Side-chain substitutions in an antibody Fv against a bacterial DUF3253 protein

The target was a bacterial DUF3253 domain-containing protein, or possibly one domain of it: MKPSRRQIERTLLALAAERGSDKTFCPSEAARRLAPHAWRECMPQIRGAAIRLVAAGKLRCAQRGREVDPTDARGPLRFSIPLP

The starting Fv, numbered sequentially along each chain, was: VH: EVQLVESGGGLVQPGGSLRLSCAASGFTFSRHTIHWVRQAPGKGLEWVGLILPIVRLKIYDPKFQDRATISADNSKNTAYLQMNSLRAEDTAVYYCARSENYRIAYWGQGTLVTVSS VL: DIQMTQSPSSLSASVGDRVTITCRASRDIDNYLNWYQQKPGKAPKVLIYYASDLHEGVPSRFSGSGSGTDYTLTISSLQPEDFATYYCLQYFSDVRTFGQGTKVEIK

Co-folded model of the target and the binder:
């Protein structure tokens, strides 16, 4: 069972909206909402959607407190609303 | 000091429209989620919808989606709620509120809309 | 859409009583639940967020617990200023849903 691209993007943006300014969230939080019993299997799709939203200027990506290009990073990523 | 001030309430006829304003100050308006929540006299709280202006995210409770529009004007630090086809059950105090880290923490004083026949 | 059912709808209690209010969600909401207090003529105030985290400045007599579909707000020793209506709010889904409220009245 795969969530649609639109569902994933809505969930990621909703999480950014919930977390608020100057806070980050982990993409696994979106996966757990969309597919609670199979969330690890959805992680590649979730990460891909988050990367596209960063490229579109709708999310910001960080790793260990530093802004990163999510296409080059490996390991845990954090996302937030973009800078103004 | 975070402040939210609703305006635009008053008496409207059934079938009419409301257009409410939420003037915000004390924070970077476009980077924060603004909610609209209403409360009919003597009744509970009812969530209408939200806007996060910087990414143009809008989410509505489905019961309002066909007749409600939430919008924002970043140059005026103001959010808006427009509702059409008003009925008596839309009589309520309407609040705007701002989220912070999982919680709707900052609320305006509310503005009363009365729909009377 | 996620339905939230609060119980009881109202209760009468005395100062010093332990008060328990529950919310049940129609599906697992993974602790995405807040508790609000509202007094007549005032906007709501958040007490608890993420099921059990105490909002800044809220007295420690307020606590939240629960998981999955069932959540509880507890007031360990009711004070005169705690007579109010209490609401839960789920935010697991994009659409937020308040419970119908629980009115706590003086006995």
């Amino acid at each position: 069972m795969k969530p649609s691209r639109r569902q994933i993007e809505r969930t990621l943006l909703a999480l950014a909206a919930e977390r608020g300014s100057d806070k980050t969230f982990c993409p696994s939080e979106a996966a757990r909402r969309l597919a609670p019993h199979a969330w690890r299997e959805c992680m590649p799709q979730i990460r891909g959607a988050a990367i596209r939203l960063v490229a579109a200027g709708k999310l910001r990506c960080a790793q260990r407190g530093r802004e990163v290009d999510p296409t080059d990073a490996r390991g845990p990523l954090r996302f937030s609303i973009p800078l103004p | 000091e975070v402040q939210l001030v609703e305006s635009g309430g008053g008496l409207v006829q059934p079938g009419g429209s409301l257009r409410l304003s939420c003037a915000a100050s004390g924070f970077t308006f476009s980077r924060h989620t603004i909610h609209w929540v209403r409360q009919a006299p003597g009744k509970g709280l009812e969530w209408v919808g939200l806007i996060l202006p910087i990414v143009r995210l809008k989410i509505y409770d489905p019961k309002f989606q066909d007749r409600a529009t939430i919008s924002a004007d970043n140059s005026k630090n103001t959010a808006y709620l427009q509702m059409n086809s008003l009925r008596a059950e839309d009589t309520a105090v309407y609040y705007c509120a701002r989220s912070e880290n999982y919680r709707i923490a900052y609320w305006g004083q509310g503005t009363l809309v009365t729909v009377s026949s | 859409d996620i339905q939230m059912t609060q119980s009881p709808s109202s209760l009468s209690a005395s100062v010093g009583d332990r008060v328990t209010i529950t919310c049940r969600a129609s599906r697992d909401i993974d602790n995405y639940l807040n508790w609000y207090q509202q007094k007549p003529g005032k906007a709501p105030k958040v007490l608890i967020y993420y099921a059990s985290d105490l909002h800044e400045g809220v007295p420690s007599r307020f606590s939240g617990s629960g998981s999955g579909t069932d959540y509880t707000l507890t007031i360990s020793s009711l004070q005169p200023e705690d007579f109010a209506t209490y609401y839960c709010l789920q935010y697991f889904s994009d659409v937020r849903t308040f419970g119908q409220g629980t009115k706590v009245e003086i006995k």

All structures and binding effects described here came from computational prediction, not from laboratory measurement.

In the first mutant, heavy Y102F, predicted recognition of the target was poorer than in the starting design, which remained the incumbent. The substitution removed the hydroxyl from a tyrosine in CDR-H3. Neither version could be placed reliably on the target, so the decline could not be traced to a contact.

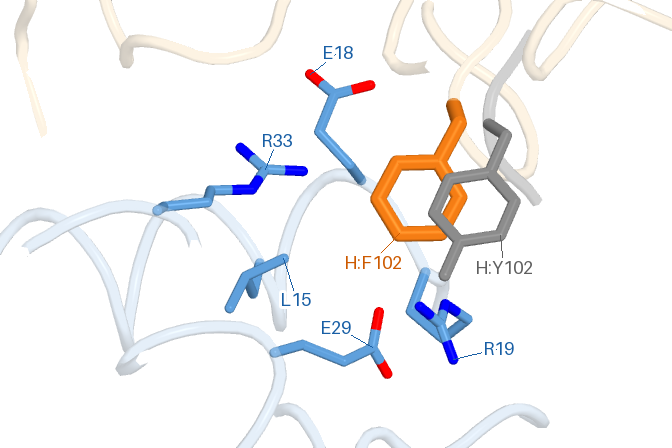
Heavy Y102F is shown with target Glu18, Arg19, Glu29 and Arg33, with the old side chain gray, the new one orange and the target's residues blue. Throughout, dashed lines are the polar contacts of just the one model drawn; the text counts only contacts that most of the models share.

The heavy S99P mutant, also in CDR-H3, had lower predicted affinity than the incumbent. Proline restricts the backbone and cannot donate a hydrogen bond, but with the binding mode still uncertain, its effect here went unexplained.

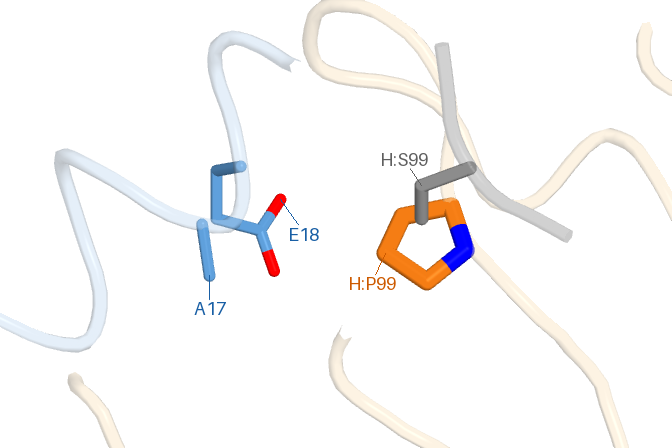
Heavy S99P is shown with target Ala17 and Glu18.

Following heavy I54F, modelled binding was reduced. This put an aromatic ring in place of a branched aliphatic side chain in CDR-H2, and again there was no dependable complex to interpret.

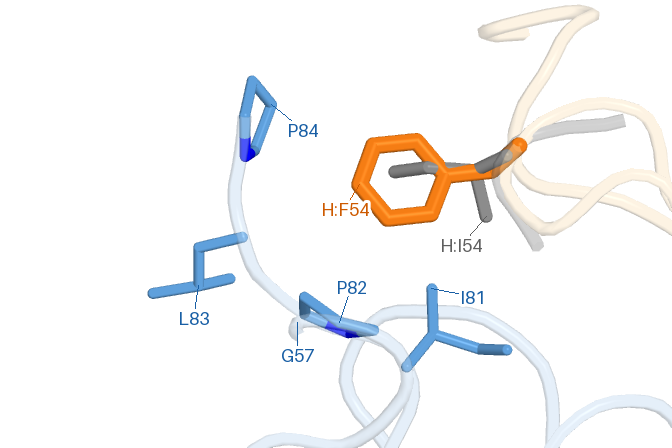
Heavy I54F is shown with target Gly57 and the stretch from Ile81 to Pro84.

Computationally, the mutant carrying light Y32Q bound less favorably than the incumbent. A flexible amide replaced the tyrosine ring in CDR-L1, and the position of the Fv on the target stayed unresolved.

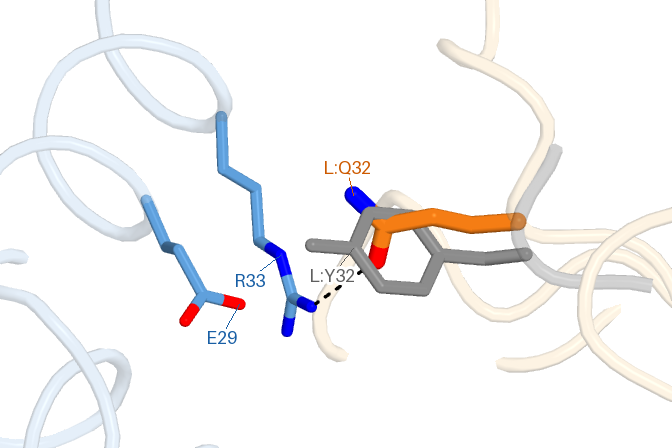
Light Y32Q is shown with target Glu29 and Arg33.

In the light Y32H mutant, predicted recognition was better, and this design became the incumbent. A well-defined complex now emerged, in which light His32 formed hydrogen bonds with target Glu18 and Arg33. An imidazole can donate through one nitrogen and accept through the other, which suits a place between an acid and a base. Glutamine can also do both, so the compact, rigid shape of histidine probably mattered as well.

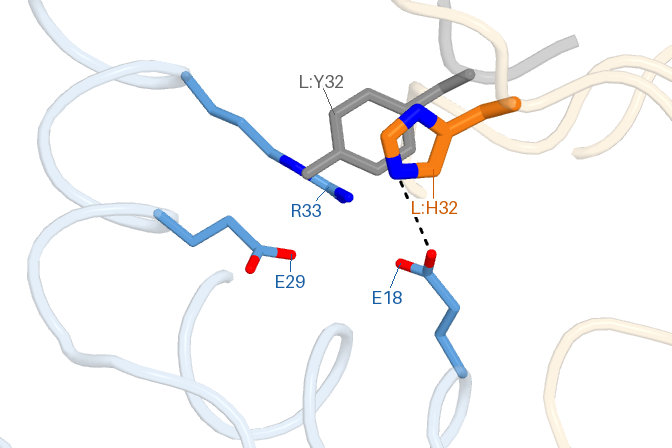
Light Y32H is shown with target Glu18, Glu29 and Arg33.

The heavy N101D mutant had a predicted affinity similar to the incumbent's and was not kept. In CDR-H3, Asn101 lay against target Lys23 and shared a backbone-to-backbone hydrogen bond with target Arg19. Aspartate preserved both and added a salt bridge to Lys23, while heavy Arg31 gained contact with target Ser21, including a hydrogen bond to its backbone. The new ion pair may have done little more than repay the cost of stripping water from the charges.

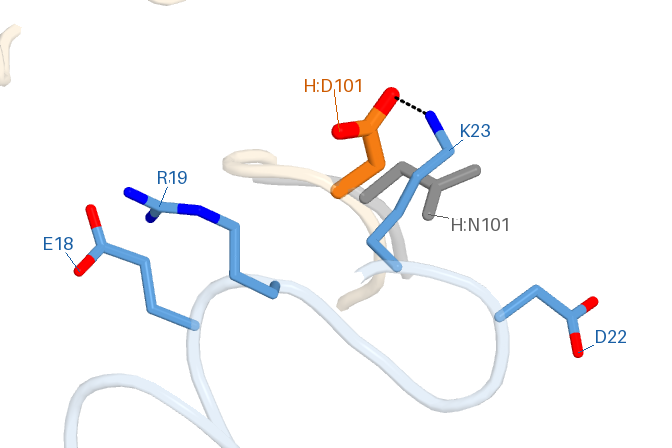
Heavy N101D is shown with target Glu18, Arg19, Asp22 and Lys23.

Following heavy T33V, modelled binding was essentially unaltered, and the threonine was retained. Thr33 in CDR-H1 only grazed target Ala17, whereas valine, of similar size but nonpolar, rested against it. Heavy Arg31 again engaged target Ser21 and heavy Ile54 reached target Pro84. Meanwhile heavy Val55 left target Leu13, and heavy Arg56 was no longer near the like charge of target Lys58. These adjustments brought no net advantage.

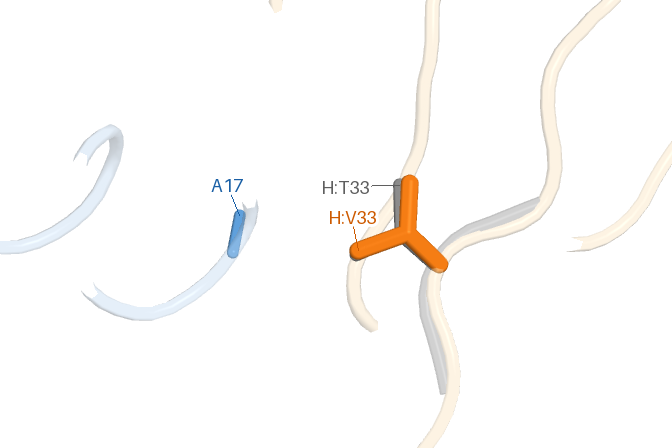
Heavy T33V is shown with target Ala17.

The mutant carrying heavy T33Y was computed to bind far less favorably than the incumbent. The light touch on target Ala17 gave way to a complex that could no longer be modelled with confidence. Since threonine and valine both fitted, the likeliest reading was that the target helix left too little room for a large ring.

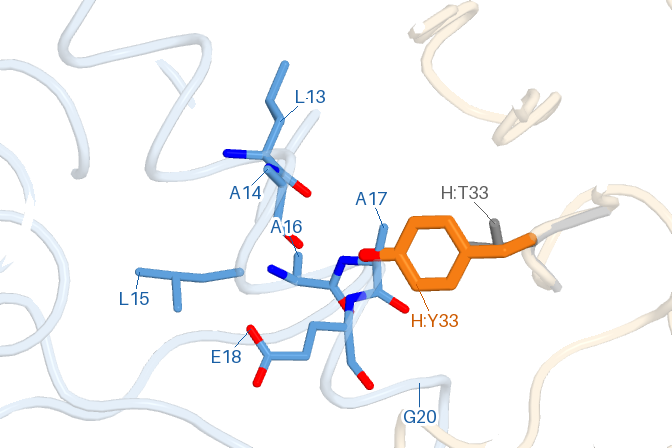
Heavy T33Y, laid onto the earlier design's pose, is shown with target Leu13 to Glu18 and Gly20.

In the light F92L mutant, predicted recognition was much poorer. Phe92 in CDR-L3 had lain against target Arg33 and hydrogen-bonded to it through its own backbone; with leucine, no reliable binding mode remained. Leucine offers the same backbone groups, which pointed to the ring as the important feature, perhaps as a flat surface for the arginine to rest on.

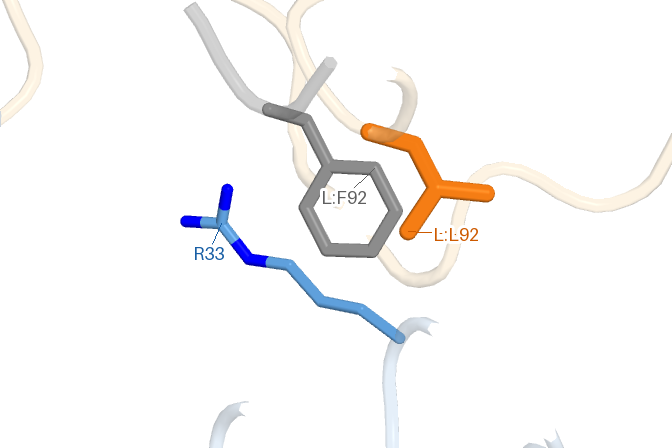
Light F92L is shown with target Arg33.

The heavy I54W mutant had far lower predicted affinity than the incumbent. Ile54 had sat against target Pro82, and tryptophan left the placement of the Fv uncertain. Aromatic rings often pair well with proline, but phenylalanine had also fared worse here, suggesting that this spot beside the target's C-terminal loop suited a smaller side chain.

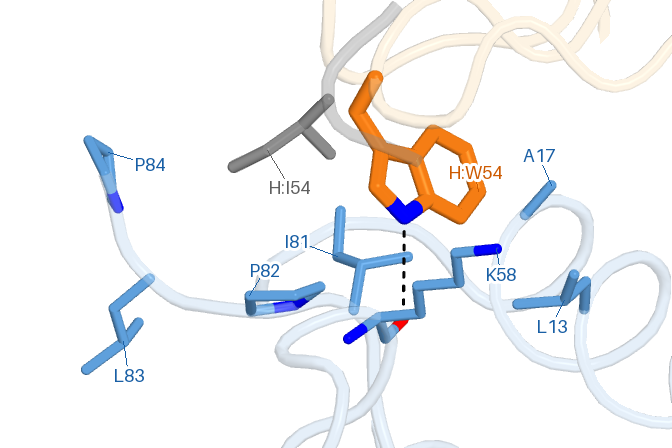
Heavy I54W is shown with target Leu13, Ala17, Lys58 and Ile81 to Pro84.

Following heavy L57F, modelled binding was greatly enhanced, and the mutant became the incumbent, carrying light His32 with it. Leu57 in CDR-H2 had reached only target Leu13. Phenylalanine spread across Arg10, Leu13 and Ala14, neighbors on one face of the target helix. The broad ring probably buried more of the nonpolar surface offered by the leucine, the alanine and the arginine's aliphatic stem. Elsewhere, heavy Arg31 settled against target Ser21 and heavy Ile54 against target Pro84, while heavy Val55 lost target Leu13 and heavy Arg56 drew away from target Lys58. Much the same shifts had accompanied heavy T33V without benefit, which made the ring's own contacts the likelier cause.

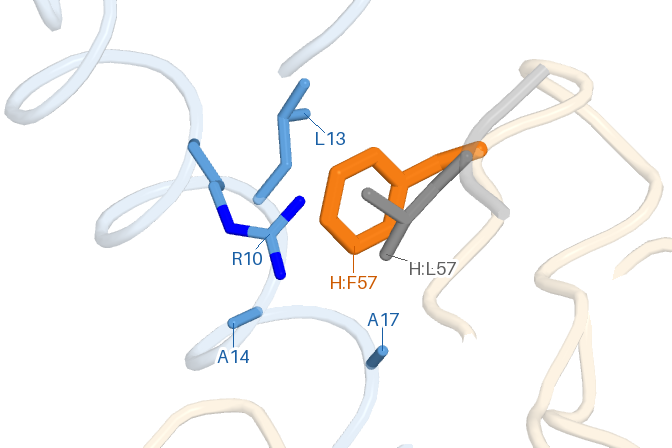
Heavy L57F is shown with target Arg10, Leu13, Ala14 and Ala17.

Computationally, the mutant carrying heavy V55I bound comparably to the incumbent, and it was not carried forward. Both side chains lay against target Lys58 and Pro82, and the only addition was a contact between heavy Arg31 and target Ile81. This CDR-H2 position evidently had room for another carbon but little use for it.

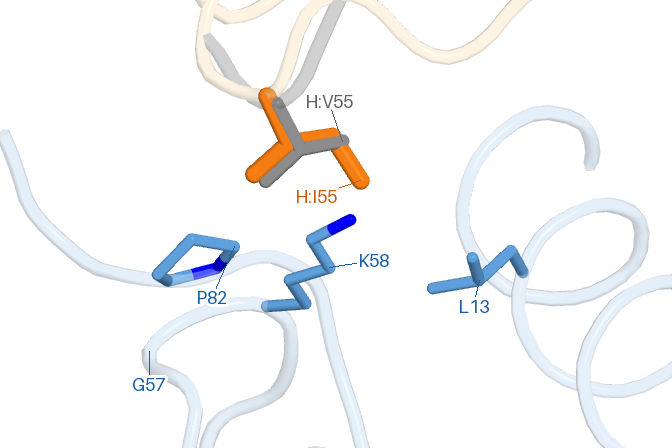
Heavy V55I is shown with target Leu13, Gly57, Lys58 and Pro82.

In the heavy F57I mutant, predicted recognition was much poorer. The ring that had covered target Arg10, Leu13 and Ala14 was gone, and the model no longer settled on a trustworthy complex. Isoleucine is strongly hydrophobic too, so shape and reach appeared to count for more than nonpolar character alone.

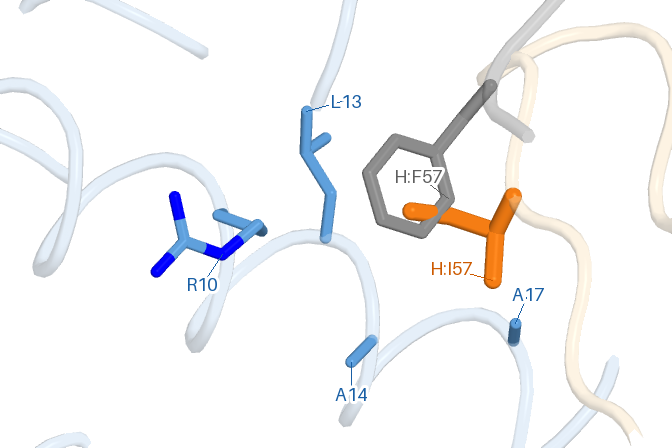
Heavy F57I is shown with target Arg10, Leu13, Ala14 and Ala17.

The heavy R31E mutant had much lower predicted affinity than the incumbent. Arg31 in CDR-H1 had hydrogen-bonded to the backbone of target Ser21 and Pro82 and lain alongside Ser21 and Pro84. Glutamate merely brushed target Ser21, Ile81 and Pro84, and the Fv shifted on the target. Arginine is long and can donate hydrogen bonds to backbone carbonyls, whereas the shorter, negatively charged glutamate cannot, which plausibly cost the Fv its hold on both target loops.

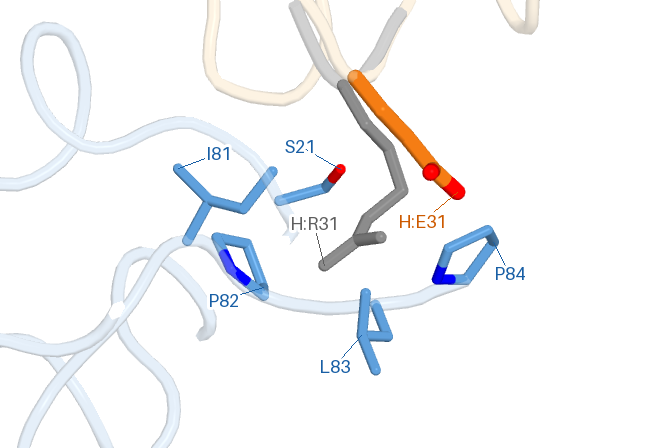
Heavy R31E is shown with target Ser21 and Ile81 to Pro84.

Following heavy Y102R, modelled binding was enhanced, and this mutant became the incumbent, retaining light His32 and heavy Phe57. Tyr102 had rested against target Glu18 and Arg19, with a backbone-to-backbone hydrogen bond to Glu18. Arginine kept these interactions and added salt bridges to target Glu18 and Glu29, and neighboring heavy Asn101 gained a hydrogen bond to Arg19. The new charge also lay close to Arg19, but attraction to the glutamates apparently outweighed that repulsion. A preference for a polar tip would also fit the earlier decline with phenylalanine, though that was seen before the complex was well defined.

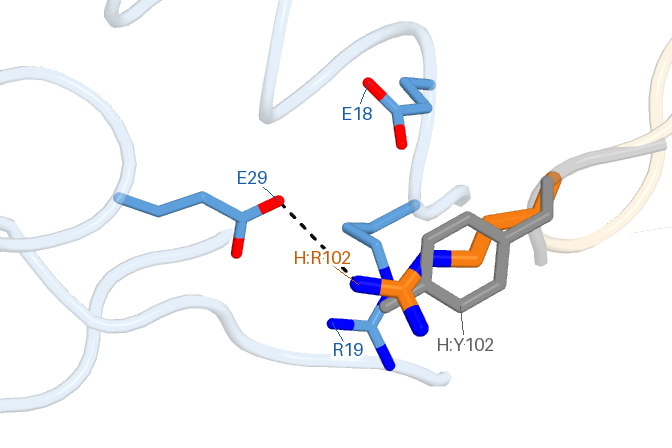
Heavy Y102R is shown with target Glu18, Arg19 and Glu29.

The mutant carrying heavy F57V was computed to bind far less favorably than the incumbent. Valine held on to target Leu13 but no longer reached Arg10 or Ala14. Heavy Leu52 also lost target Ile81, while heavy Arg31 picked up target Leu83. Leucine, isoleucine and valine had thus all fallen well short of phenylalanine, consistent with a patch too wide for these aliphatic side chains to cover.

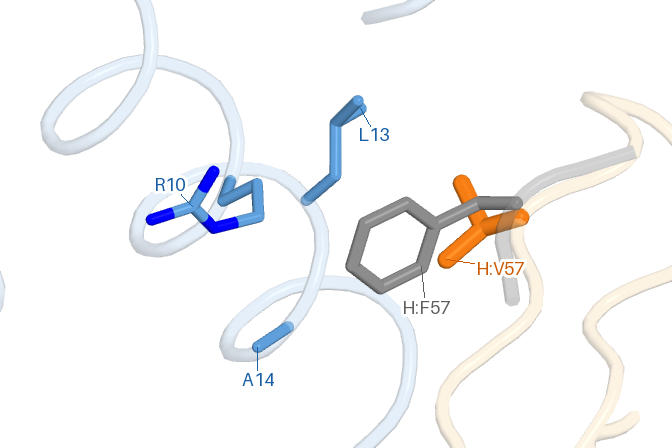
Heavy F57V is shown with target Arg10, Leu13 and Ala14.

In the heavy N101D mutant, now made next to heavy Arg102, predicted recognition was about the same, and the asparagine stayed. Asn101 had hydrogen-bonded to target Arg19 and touched target Lys23. Aspartate lay against both and formed a salt bridge, this time with Arg19. In neither background had an extra ion pair at this position improved on the neutral amide.

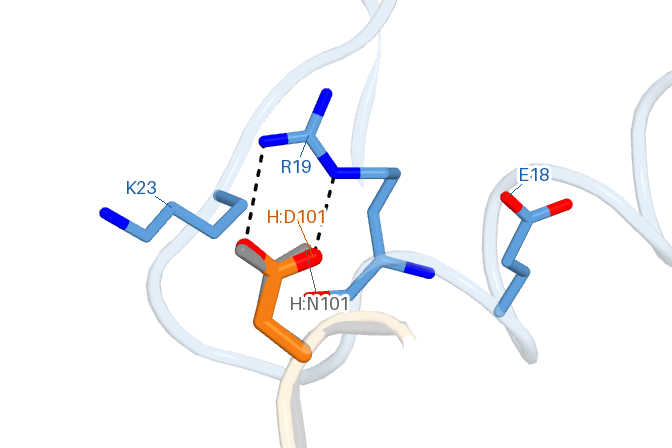
Heavy N101D is shown with target Glu18, Arg19 and Lys23.

The light Y91F mutant had a predicted affinity similar to the incumbent's and was not adopted. Either ring in CDR-L3 rested against target Glu18, so the tyrosine hydroxyl seemed to contribute little.

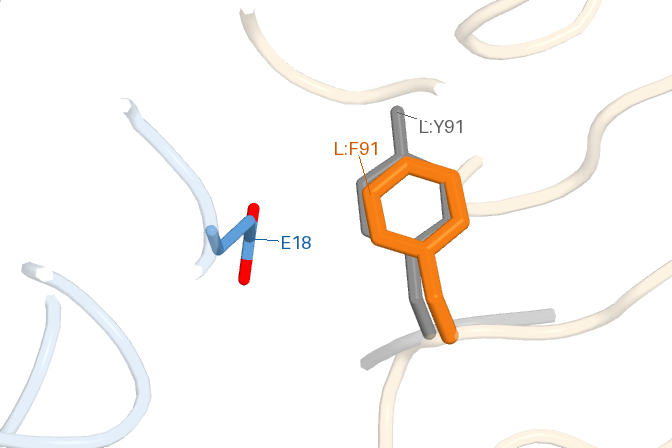
Light Y91F is shown with target Glu18.

The best design overall combined light Y32H, heavy L57F and heavy Y102R. It had a confidently modelled interface and was predicted to bind far better than the starting Fv.

Its sequence was: VH: EVQLVESGGGLVQPGGSLRLSCAASGFTFSRHTIHWVRQAPGKGLEWVGLILPIVRFKIYDPKFQDRATISADNSKNTAYLQMNSLRAEDTAVYYCARSENRRIAYWGQGTLVTVSS VL: DIQMTQSPSSLSASVGDRVTITCRASRDIDNHLNWYQQKPGKAPKVLIYYASDLHEGVPSRFSGSGSGTDYTLTISSLQPEDFATYYCLQYFSDVRTFGQGTKVEIK

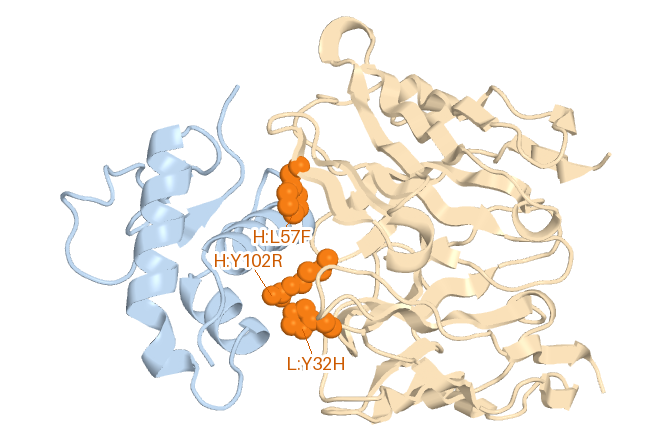
The whole final complex is shown with the target pale blue, the binder pale orange and the side chains that differ from the start as orange spheres.

Against this target, the predictions favored a broad aromatic ring at heavy 57 to cover target Arg10, Leu13 and Ala14, and an arginine at heavy 102 to pair with target Glu18 and Glu29. Around target Arg33 they favored a phenylalanine at light 92 and a histidine at light 32, which kept its hydrogen bond to that arginine in the final model. They also favored a long hydrogen-bond donor, arginine, at heavy 31, reaching between target Ser21 and the loop around Pro82. Heavy His32 at target Ser21, heavy Leu52 at target Ala17 and Ile81, and the salt bridge from light Asp94 to target Arg10 rounded out the modelled interface but were never varied.

Conservative changes were tolerated without predicted gain: threonine or valine at heavy 33, valine or isoleucine at heavy 55, asparagine or aspartate at heavy 101, and tyrosine or phenylalanine at light 91. The predictions argued most strongly against large rings at heavy 33 and 54, aliphatic side chains in place of the rings at heavy 57 and light 92, and an acid at heavy 31.